Edits to a minibinder against a Brucella/Ochrobactrum tail assembly chaperone

The binder covered a largely helical surface of a tail assembly chaperone from the Brucella/Ochrobactrum group, where exposed nonpolar side chains lay among charged residues and beside a lysine-rich loop. The 71-residue minibinder met this surface with two helices. All structures and binding effects described here were predicted by computation, not measured in a laboratory.

Target sequence: MFDLSEIKINLDAMECEIRHPATGEVLKGKDGPFVILLHGQDSEIYKKHARKLLNARMNAGKKKMRVEDIEREALDQLVSLTVGWRHLIWAGKPLEYTPDEARRLYSNGEYSWLREQVETFIADRSNFLPKSPES

Starting binder sequence: DRKKKMKEVFKQLMKDAMKSAKEIIKLAKELEKAEKDGGDSAETRELKAELRKYARALKFLMQQLEFLLEQ

A model of the two together, with the target as the first chain:
Amino acid sequence: MFDLSEIKINLDAMECEIRHPATGEVLKGKDGPFVILLHGQDSEIYKKHARKLLNARMNAGKKKMRVEDIEREALDQLVSLTVGWRHLIWAGKPLEYTPDEARRLYSNGEYSWLREQVETFIADRSNFLPKSPES
Amino acid sequence: DRKKKMKEVFKQLMKDAMKSAKEIIKLAKELEKAEKDGGDSAETRELKAELRKYARALKFLMQQLEFLLEQ
Repeated sequence: MFDLSEIKINLDAMECEIRHPATGEVLKGKDGPFVILLHGQDSEIYKKHARKLLNARMNAGKKKMRVEDIEREALDQLVSLTVGWRHLIWAGKPLEYTPDEARRLYSNGEYSWLREQVETFIADRSNFLPKSPES
Repeated sequence: DRKKKMKEVFKQLMKDAMKSAKEIIKLAKELEKAEKDGGDSAETRELKAELRKYARALKFLMQQLEFLLEQ
């Protein structure tokens, strides 16, 4: 027997475990798995940013957008949905989360496989459902 | 008046998505030709990067369209 209240979407940020693109194994830092903390498409952060972008388009009356403009909008959205990470090792050193570092990471084509995992996680609503009914 | 502006944004997003799709088709043809002529090269890597740029843009535009339809 199901209970609808056990299937409601979690509106908080969720941990996305980042995996090696060739092996699929979770990448592990010194003290645990590399995770990125992300909001999904049902979150208020997503909706607020999407409304802001929609309003900007309505006010601008834009007819010609370069692909670079669209790329910038997509990157801005991705950064706005990223609220933290844990156990990132980059260039031999632990790297603390900041929005600027997230932008640097996502805009670096050498790590496009990581950005793809993040984007896929955000778009998959099931990642924002309760993992198990508990006590 | 807000409804009218939203319809105009919807049309513009559709046009931008169509433009991106056309660029993807063009770049895919150029990539196929370049790969046949020389395989992995600086040219093919540049074409792949450009193709990924438009593919990501198209994906984002479709997400914007879906959001607009939910309004």

Each mutant was made from, and compared with, the best design so far, called the incumbent.

1. R56L/A57L changed the binder's second helix, where Arg56 formed a salt bridge with target Glu119 and lay against the like-charged Arg115, and Ala57 touched target Ile70. Predicted affinity decreased, and the starting design remained the incumbent. Leu57 reached target Ile70 and Glu71, but Leu56 made little contact, and binder Lys53 lost its salt bridge to target Glu68. Leucine may have fitted position 56 poorly, or the added bulk at 57 may have displaced the helix.

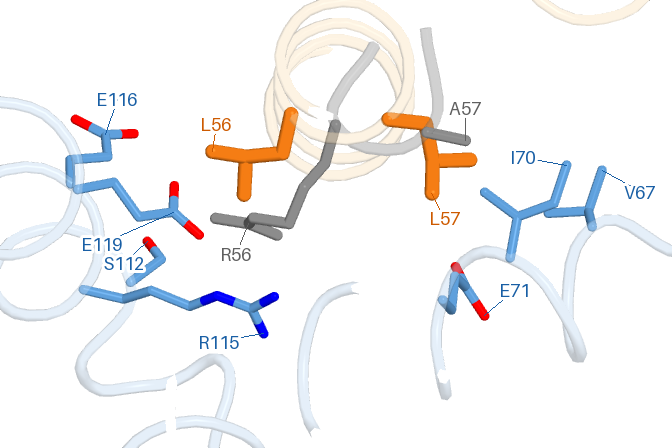
R56L/A57L near target Ile70, Glu71, Arg115 and Glu119, with old side chains gray, new ones orange and target residues blue. Throughout, dashed lines are the polar contacts of just the one model drawn; the text follows the consensus of the predictions, so the two can differ.

2. Q63R/F67W replaced Gln63, which grazed target Gln41, Tyr46 and Gln77, and Phe67, which rested on target Lys47, Ala50 and Arg51. This form was predicted to grip the target about as tightly and was not kept. Arg63 remained loosely engaged, while Trp67 covered target Tyr46, Ala50, Arg51 and Leu54, suggesting that this patch could accommodate a larger aromatic ring.

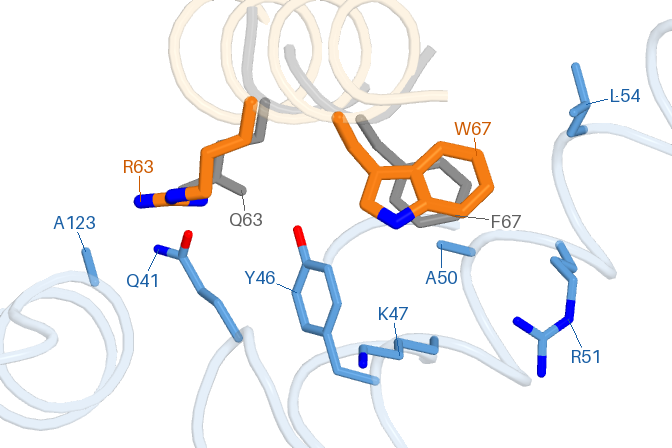
Q63R/F67W beside target Gln41, Tyr46, Ala50, Arg51 and Leu54.

3. L61Y/F67L altered Leu61, which touched target Ile70, and Phe67, over target Ala50 and its neighbours. The modelled hold on the target was far weaker, and the mutant was dropped. It could not be placed reliably on the target, so no contacts were available to explain the loss.

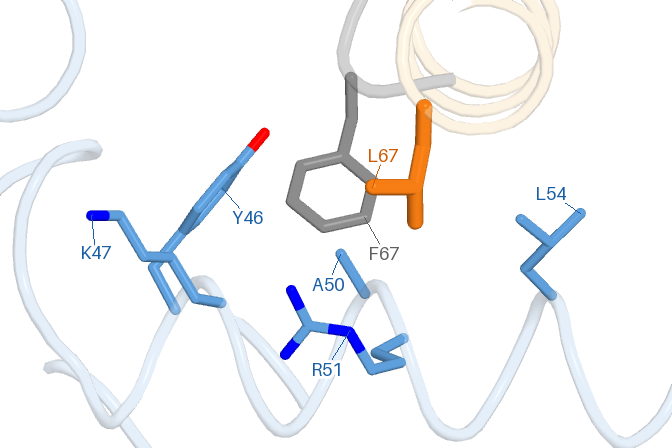
F67L with target Tyr46, Lys47, Ala50, Arg51 and Leu54.

4. K53I/F67V removed the same ring together with Lys53, which lay along target Val67 and Glu71 and paired with Glu68. Affinity was estimated to be lower than that of the incumbent, which stayed. Ile53 preserved the packing but not the salt bridge, and Val67 met target Tyr46, Ala50 and Leu54 while leaving Lys47 and Arg51. Losing the broad aromatic face plausibly mattered, although the edits were not separated.

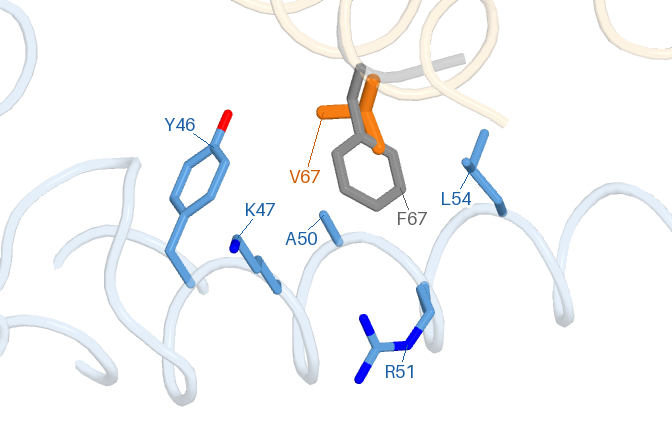
F67V with target Tyr46, Lys47, Ala50, Arg51 and Leu54.

5. L13Q/D16N changed the first helix, where Leu13 leaned on target Arg57 and Asp16 skimmed target Arg57 and Met65. With these edits in place, the binder was expected to bind about equally well, and the incumbent stood. Both new residues only brushed target Met65, and binder Gln12 lost its hydrogen bond to the backbone of target Lys63. The lost contacts apparently contributed little.

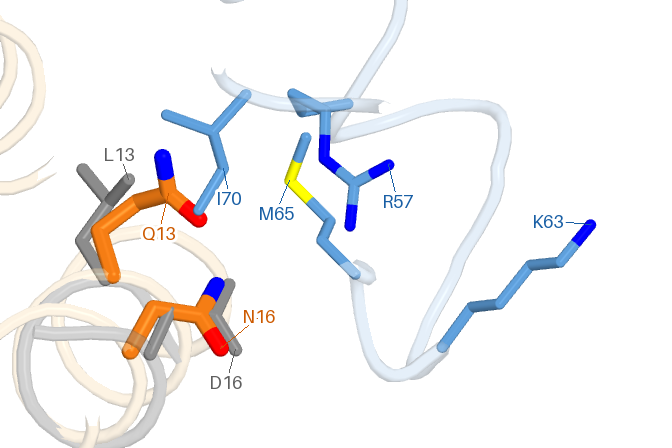
L13Q/D16N near target Arg57, Lys63, Met65 and Ile70.

6. D16N/R52D/Q63M replaced the lightly engaged Asp16 and Gln63, along with Arg52, which had no stable target partner. The computed consequence was strengthened binding, and this mutant became the incumbent. Met63 settled against target Gln41 and Tyr46, with a backbone hydrogen bond to the latter. Asn16 met target Met65, Asp52 stayed free, and binder Glu66 gained a salt bridge to target Arg125. Methionine's flexible, nonpolar chain probably suited the tyrosine ring, but no single edit could be credited.

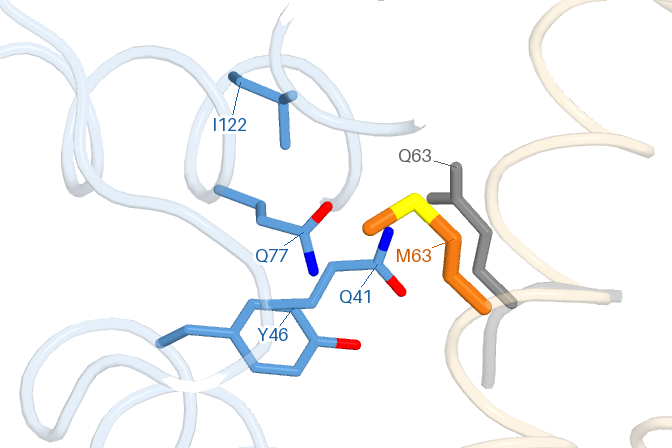
Q63M among target Gln41, Tyr46, Gln77 and Ile122.

7. M6L/F60Y/L61F changed Met6, on target Met58; Phe60, seated among target Leu53, Ile70, Glu73, Ala74 and Gln77; and Leu61, on target Ile70. Predicted affinity fell, and the edits were discarded. The new residues retained those partners, Leu6 added target Leu54, and Tyr60 hydrogen-bonded to target Glu73. However, binder Asn16 left target Met65 and binder Lys53 left target Glu71, so the bulkier residues may have disturbed the surrounding fit.

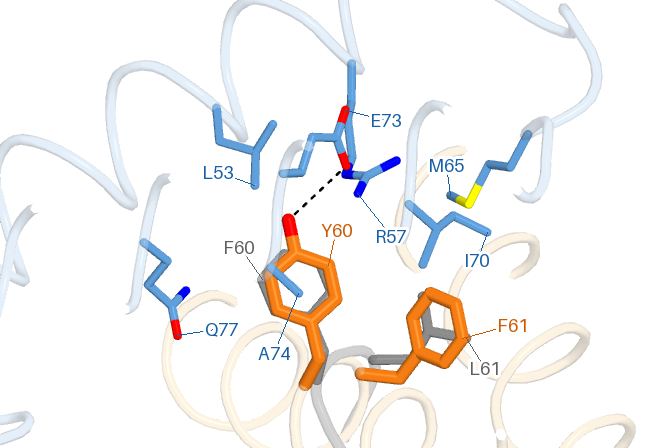
F60Y/L61F with target Leu53, Ile70, Glu73, Ala74 and Gln77.

8. K59R/F60L/L61Q again replaced Phe60 and Leu61, both adjoining target Ile70, plus Lys59, which had no lasting contact. This form was predicted to grip far less tightly and was rejected. Arg59 paired with target Glu119, but Leu60 retained only target Glu73 and Ala74, and Gln61 scarcely reached target Ile70. New charge pairing probably could not compensate for the loss of central nonpolar packing.

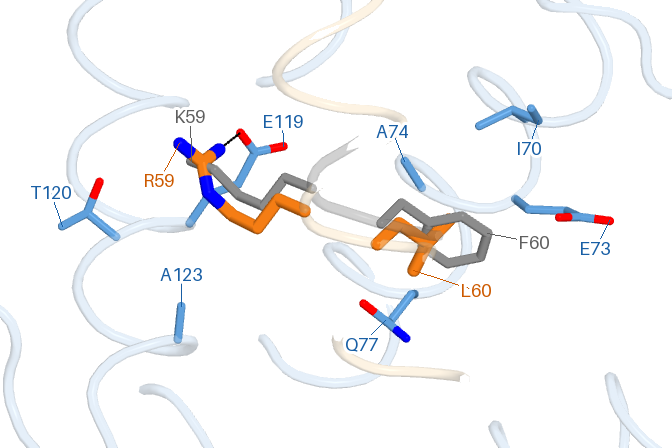
K59R/F60L near target Ile70, Glu73, Ala74, Gln77 and Glu119.

9. K59R/L61I combined the same edit of the unengaged Lys59 with an isomer of Leu61, the neighbour of target Ile70. The modelled hold was essentially unchanged, and the incumbent stayed. Ile61 maintained the nonpolar contact. Arg59 gained a salt bridge to target Glu119 as binder Arg56 lost its own, perhaps an even exchange. This pointed to F60L, L61Q or both as the source of the preceding loss.

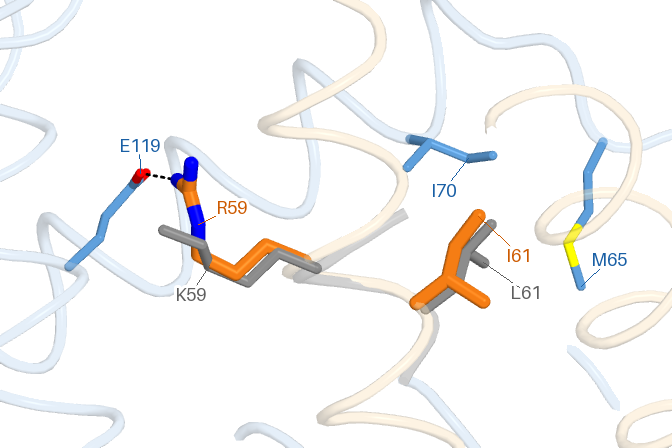
K59R/L61I with target Met65, Ile70 and Glu119.

10. K5Y/V9L/Q64T altered Lys5, on target Met58; Val9, nestled among target Leu54, Arg57 and Met58; and Gln64, loosely adjoining target Tyr46, Ala50, Leu53 and Gln77. Estimated affinity was below the incumbent's, and the mutant was set aside. Tyr5 kept its partner, Leu9 lost target Met58, and Thr64 made little contact. Binder Arg2 and Leu13 also lost contacts, suggesting that larger side chains had shifted the first helix.

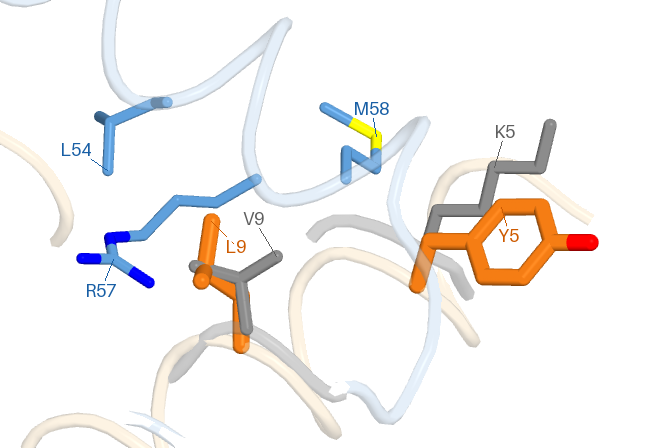
K5Y/V9L beside target Leu54, Arg57 and Met58.

11. E8L/V9N/E70D changed Val9 in that same niche, Glu8, which grazed target Lys62, and Glu70, which paired with target Arg125. The binder was expected to bind far worse, and the mutant was not retained. Leu8 reached target Met58, Asn9 lost target Arg57, and Asp70 had no stable partner. Binder Arg2 and Met6 both came away from target Met58. Placing a polar amide among nonpolar side chains was a plausible cause, though not an isolated one.

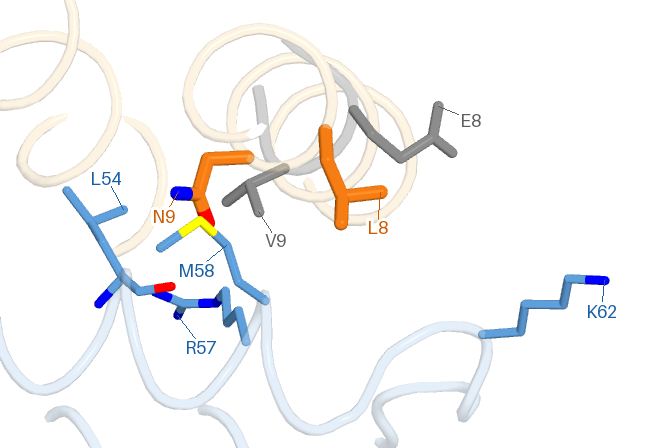
E8L/V9N near target Leu54, Arg57, Met58 and Lys62.

12. Q12L/E70D replaced Gln12, then hydrogen-bonded to the backbone of target Gly61, and shortened Glu70, the partner of target Arg125. The predicted consequence was stronger binding, and both edits were carried forward. Leu12 lay against Lys63, Lys64 and Met65 of the target loop, while Asp70 again lacked a partner. Leucine probably suited the methionine and the hydrocarbon stems of the lysines. Binder Lys19 also no longer sat near target Lys64, which may have eased repulsion.

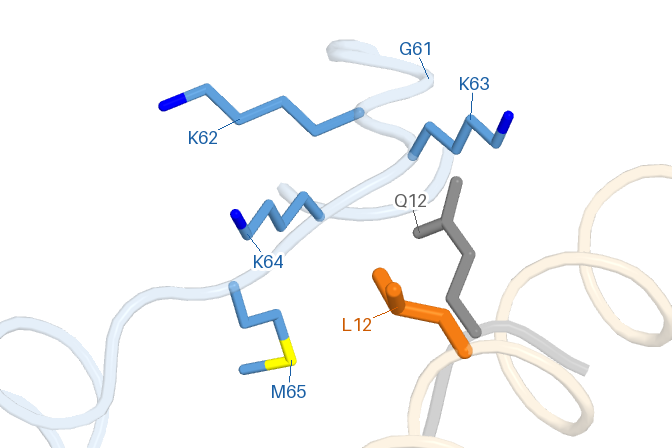
Q12L beside target Gly61, Lys62, Lys63, Lys64 and Met65.

13. R2M/L12Y exchanged Arg2, which rested on target Met58, and the loop-facing Leu12. Computed affinity dropped sharply, and the incumbent was retained. Met2 still touched target Met58, and Tyr12 contacted target Lys63 and Met65 and hydrogen-bonded to their backbones, but lost Lys64. Binder Met63 and Gln64 lost their hydrogen bonds to the target. The ring may have shifted the binder, although the contacts did not fully explain so large a loss.

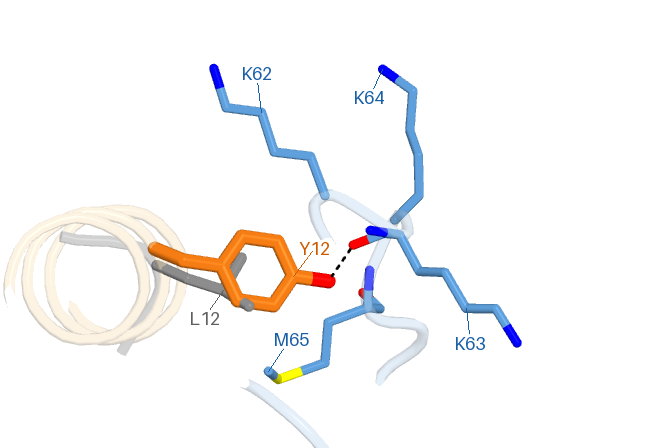
L12Y beside target Lys62, Lys63, Lys64 and Met65.

14. R2Q/V9A/K19I changed Arg2 and Val9, both at the patch around target Met58, and Lys19, which now had no stable contact. This form was predicted to grip less tightly and was dropped. Gln2 and Ala9 only skimmed the target, and Ile19 remained unengaged. Alanine was probably too small for the niche, consistent with a need for both valine's size and its nonpolar character.

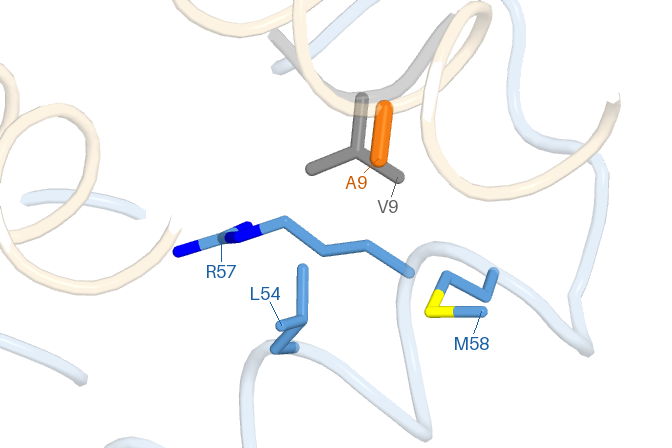
V9A with target Leu54, Arg57 and Met58.

15. Q64I/E66R replaced Gln64, hydrogen-bonded to target Gln77, and Glu66, salt-bridged to target Arg125. The modelled hold was weaker, and neither edit was kept. Ile64 found target Ala50 and Leu54, whereas Arg66 merely brushed target Gln41. Both polar links were gone, and reversing the charge that had faced an arginine may have outweighed the new packing.

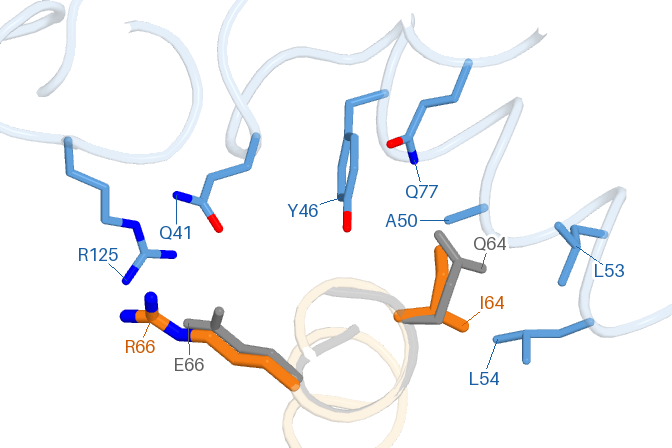
Q64I/E66R with target Gln41, Ala50, Leu54, Gln77 and Arg125.

16. A55K/R56M altered Ala55, which had no stable partner, and Arg56, which lay against target Glu119 and the like-charged Arg115. Affinity was estimated to be higher than the incumbent's, and this mutant replaced it. Met56 fitted among target Glu71, Ala74, Leu75 and Arg115, while Lys55 only grazed target Glu116. Binder Asp52 and Lys53 gained salt bridges to target Arg115 and Glu68, respectively. Methionine probably relieved repulsion while reaching nonpolar surface that the branched leucine had missed, though Lys55 may also have contributed.

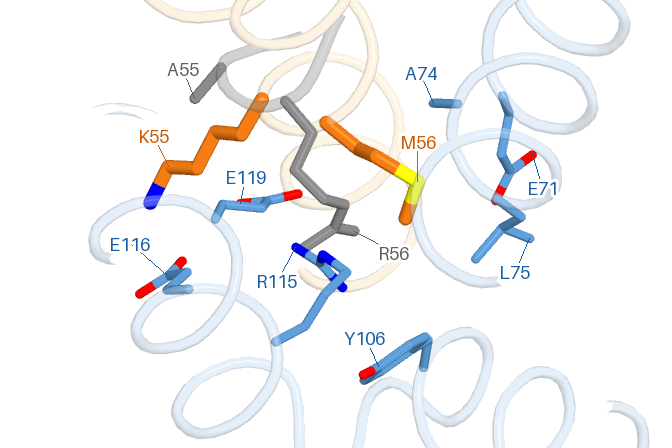
A55K/R56M among target Glu71, Ala74, Leu75, Arg115 and Glu116.

17. M56K/M63S removed Met56 from that site and Met63 from target Gln41, Tyr46 and Ile122. With these edits, the binder was expected to bind worse, and the incumbent stood. Lys56 returned a positive charge to the vicinity of target Arg115, Ser63 made only glancing contact, and the salt bridges of binder Asp52 and Lys53 disappeared. The result was consistent with a preference for long nonpolar side chains at one or both positions.

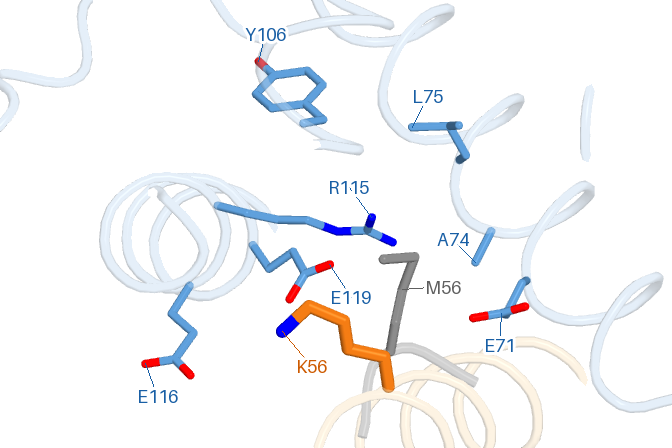
M56K among target Glu71, Ala74, Leu75 and Arg115.

The best design overall was mutant 16, which carried Q12L/D16N/R52D/A55K/R56M/Q63M/E70D. It was predicted to bind far better than the starting design, and its interface was modelled with confidence.

Final binder sequence: DRKKKMKEVFKLLMKNAMKSAKEIIKLAKELEKAEKDGGDSAETRELKAELDKYKMALKFLMMQLEFLLDQ

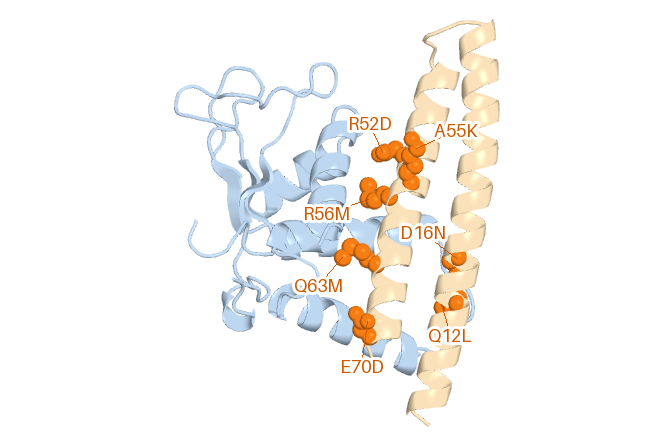
The final complex, with the target pale blue, the binder pale orange and side chains that differ from the start as orange spheres.

The predictions favored a binder with closely fitted nonpolar side chains on both helices, although combined edits left each position's role an inference. On the first helix, they favored compact Val9 against target Leu54, Arg57 and Met58, and Leu12 along the target loop. On the second, they favored Phe60 between target Leu53 and Ala74, leucine or isoleucine at 61 against target Ile70, and an aromatic ring at 67 over target Ala50. Flexible methionines suited position 56, near target Leu75, and position 63, against target Tyr46. Around these, binder Asp52, Lys53 and Glu66 complemented target Arg115, Glu68 and Arg125.

The predictions disfavored mutants that resized position 9 or made it polar, placed tyrosine at 12, replaced Phe60, put an aromatic or polar residue at 61, or removed the ring at 67. Positive charge at 56 or 66, facing target arginines, also fared worse. Extra hydrogen bonds or salt bridges did not appear to compensate for disturbed packing.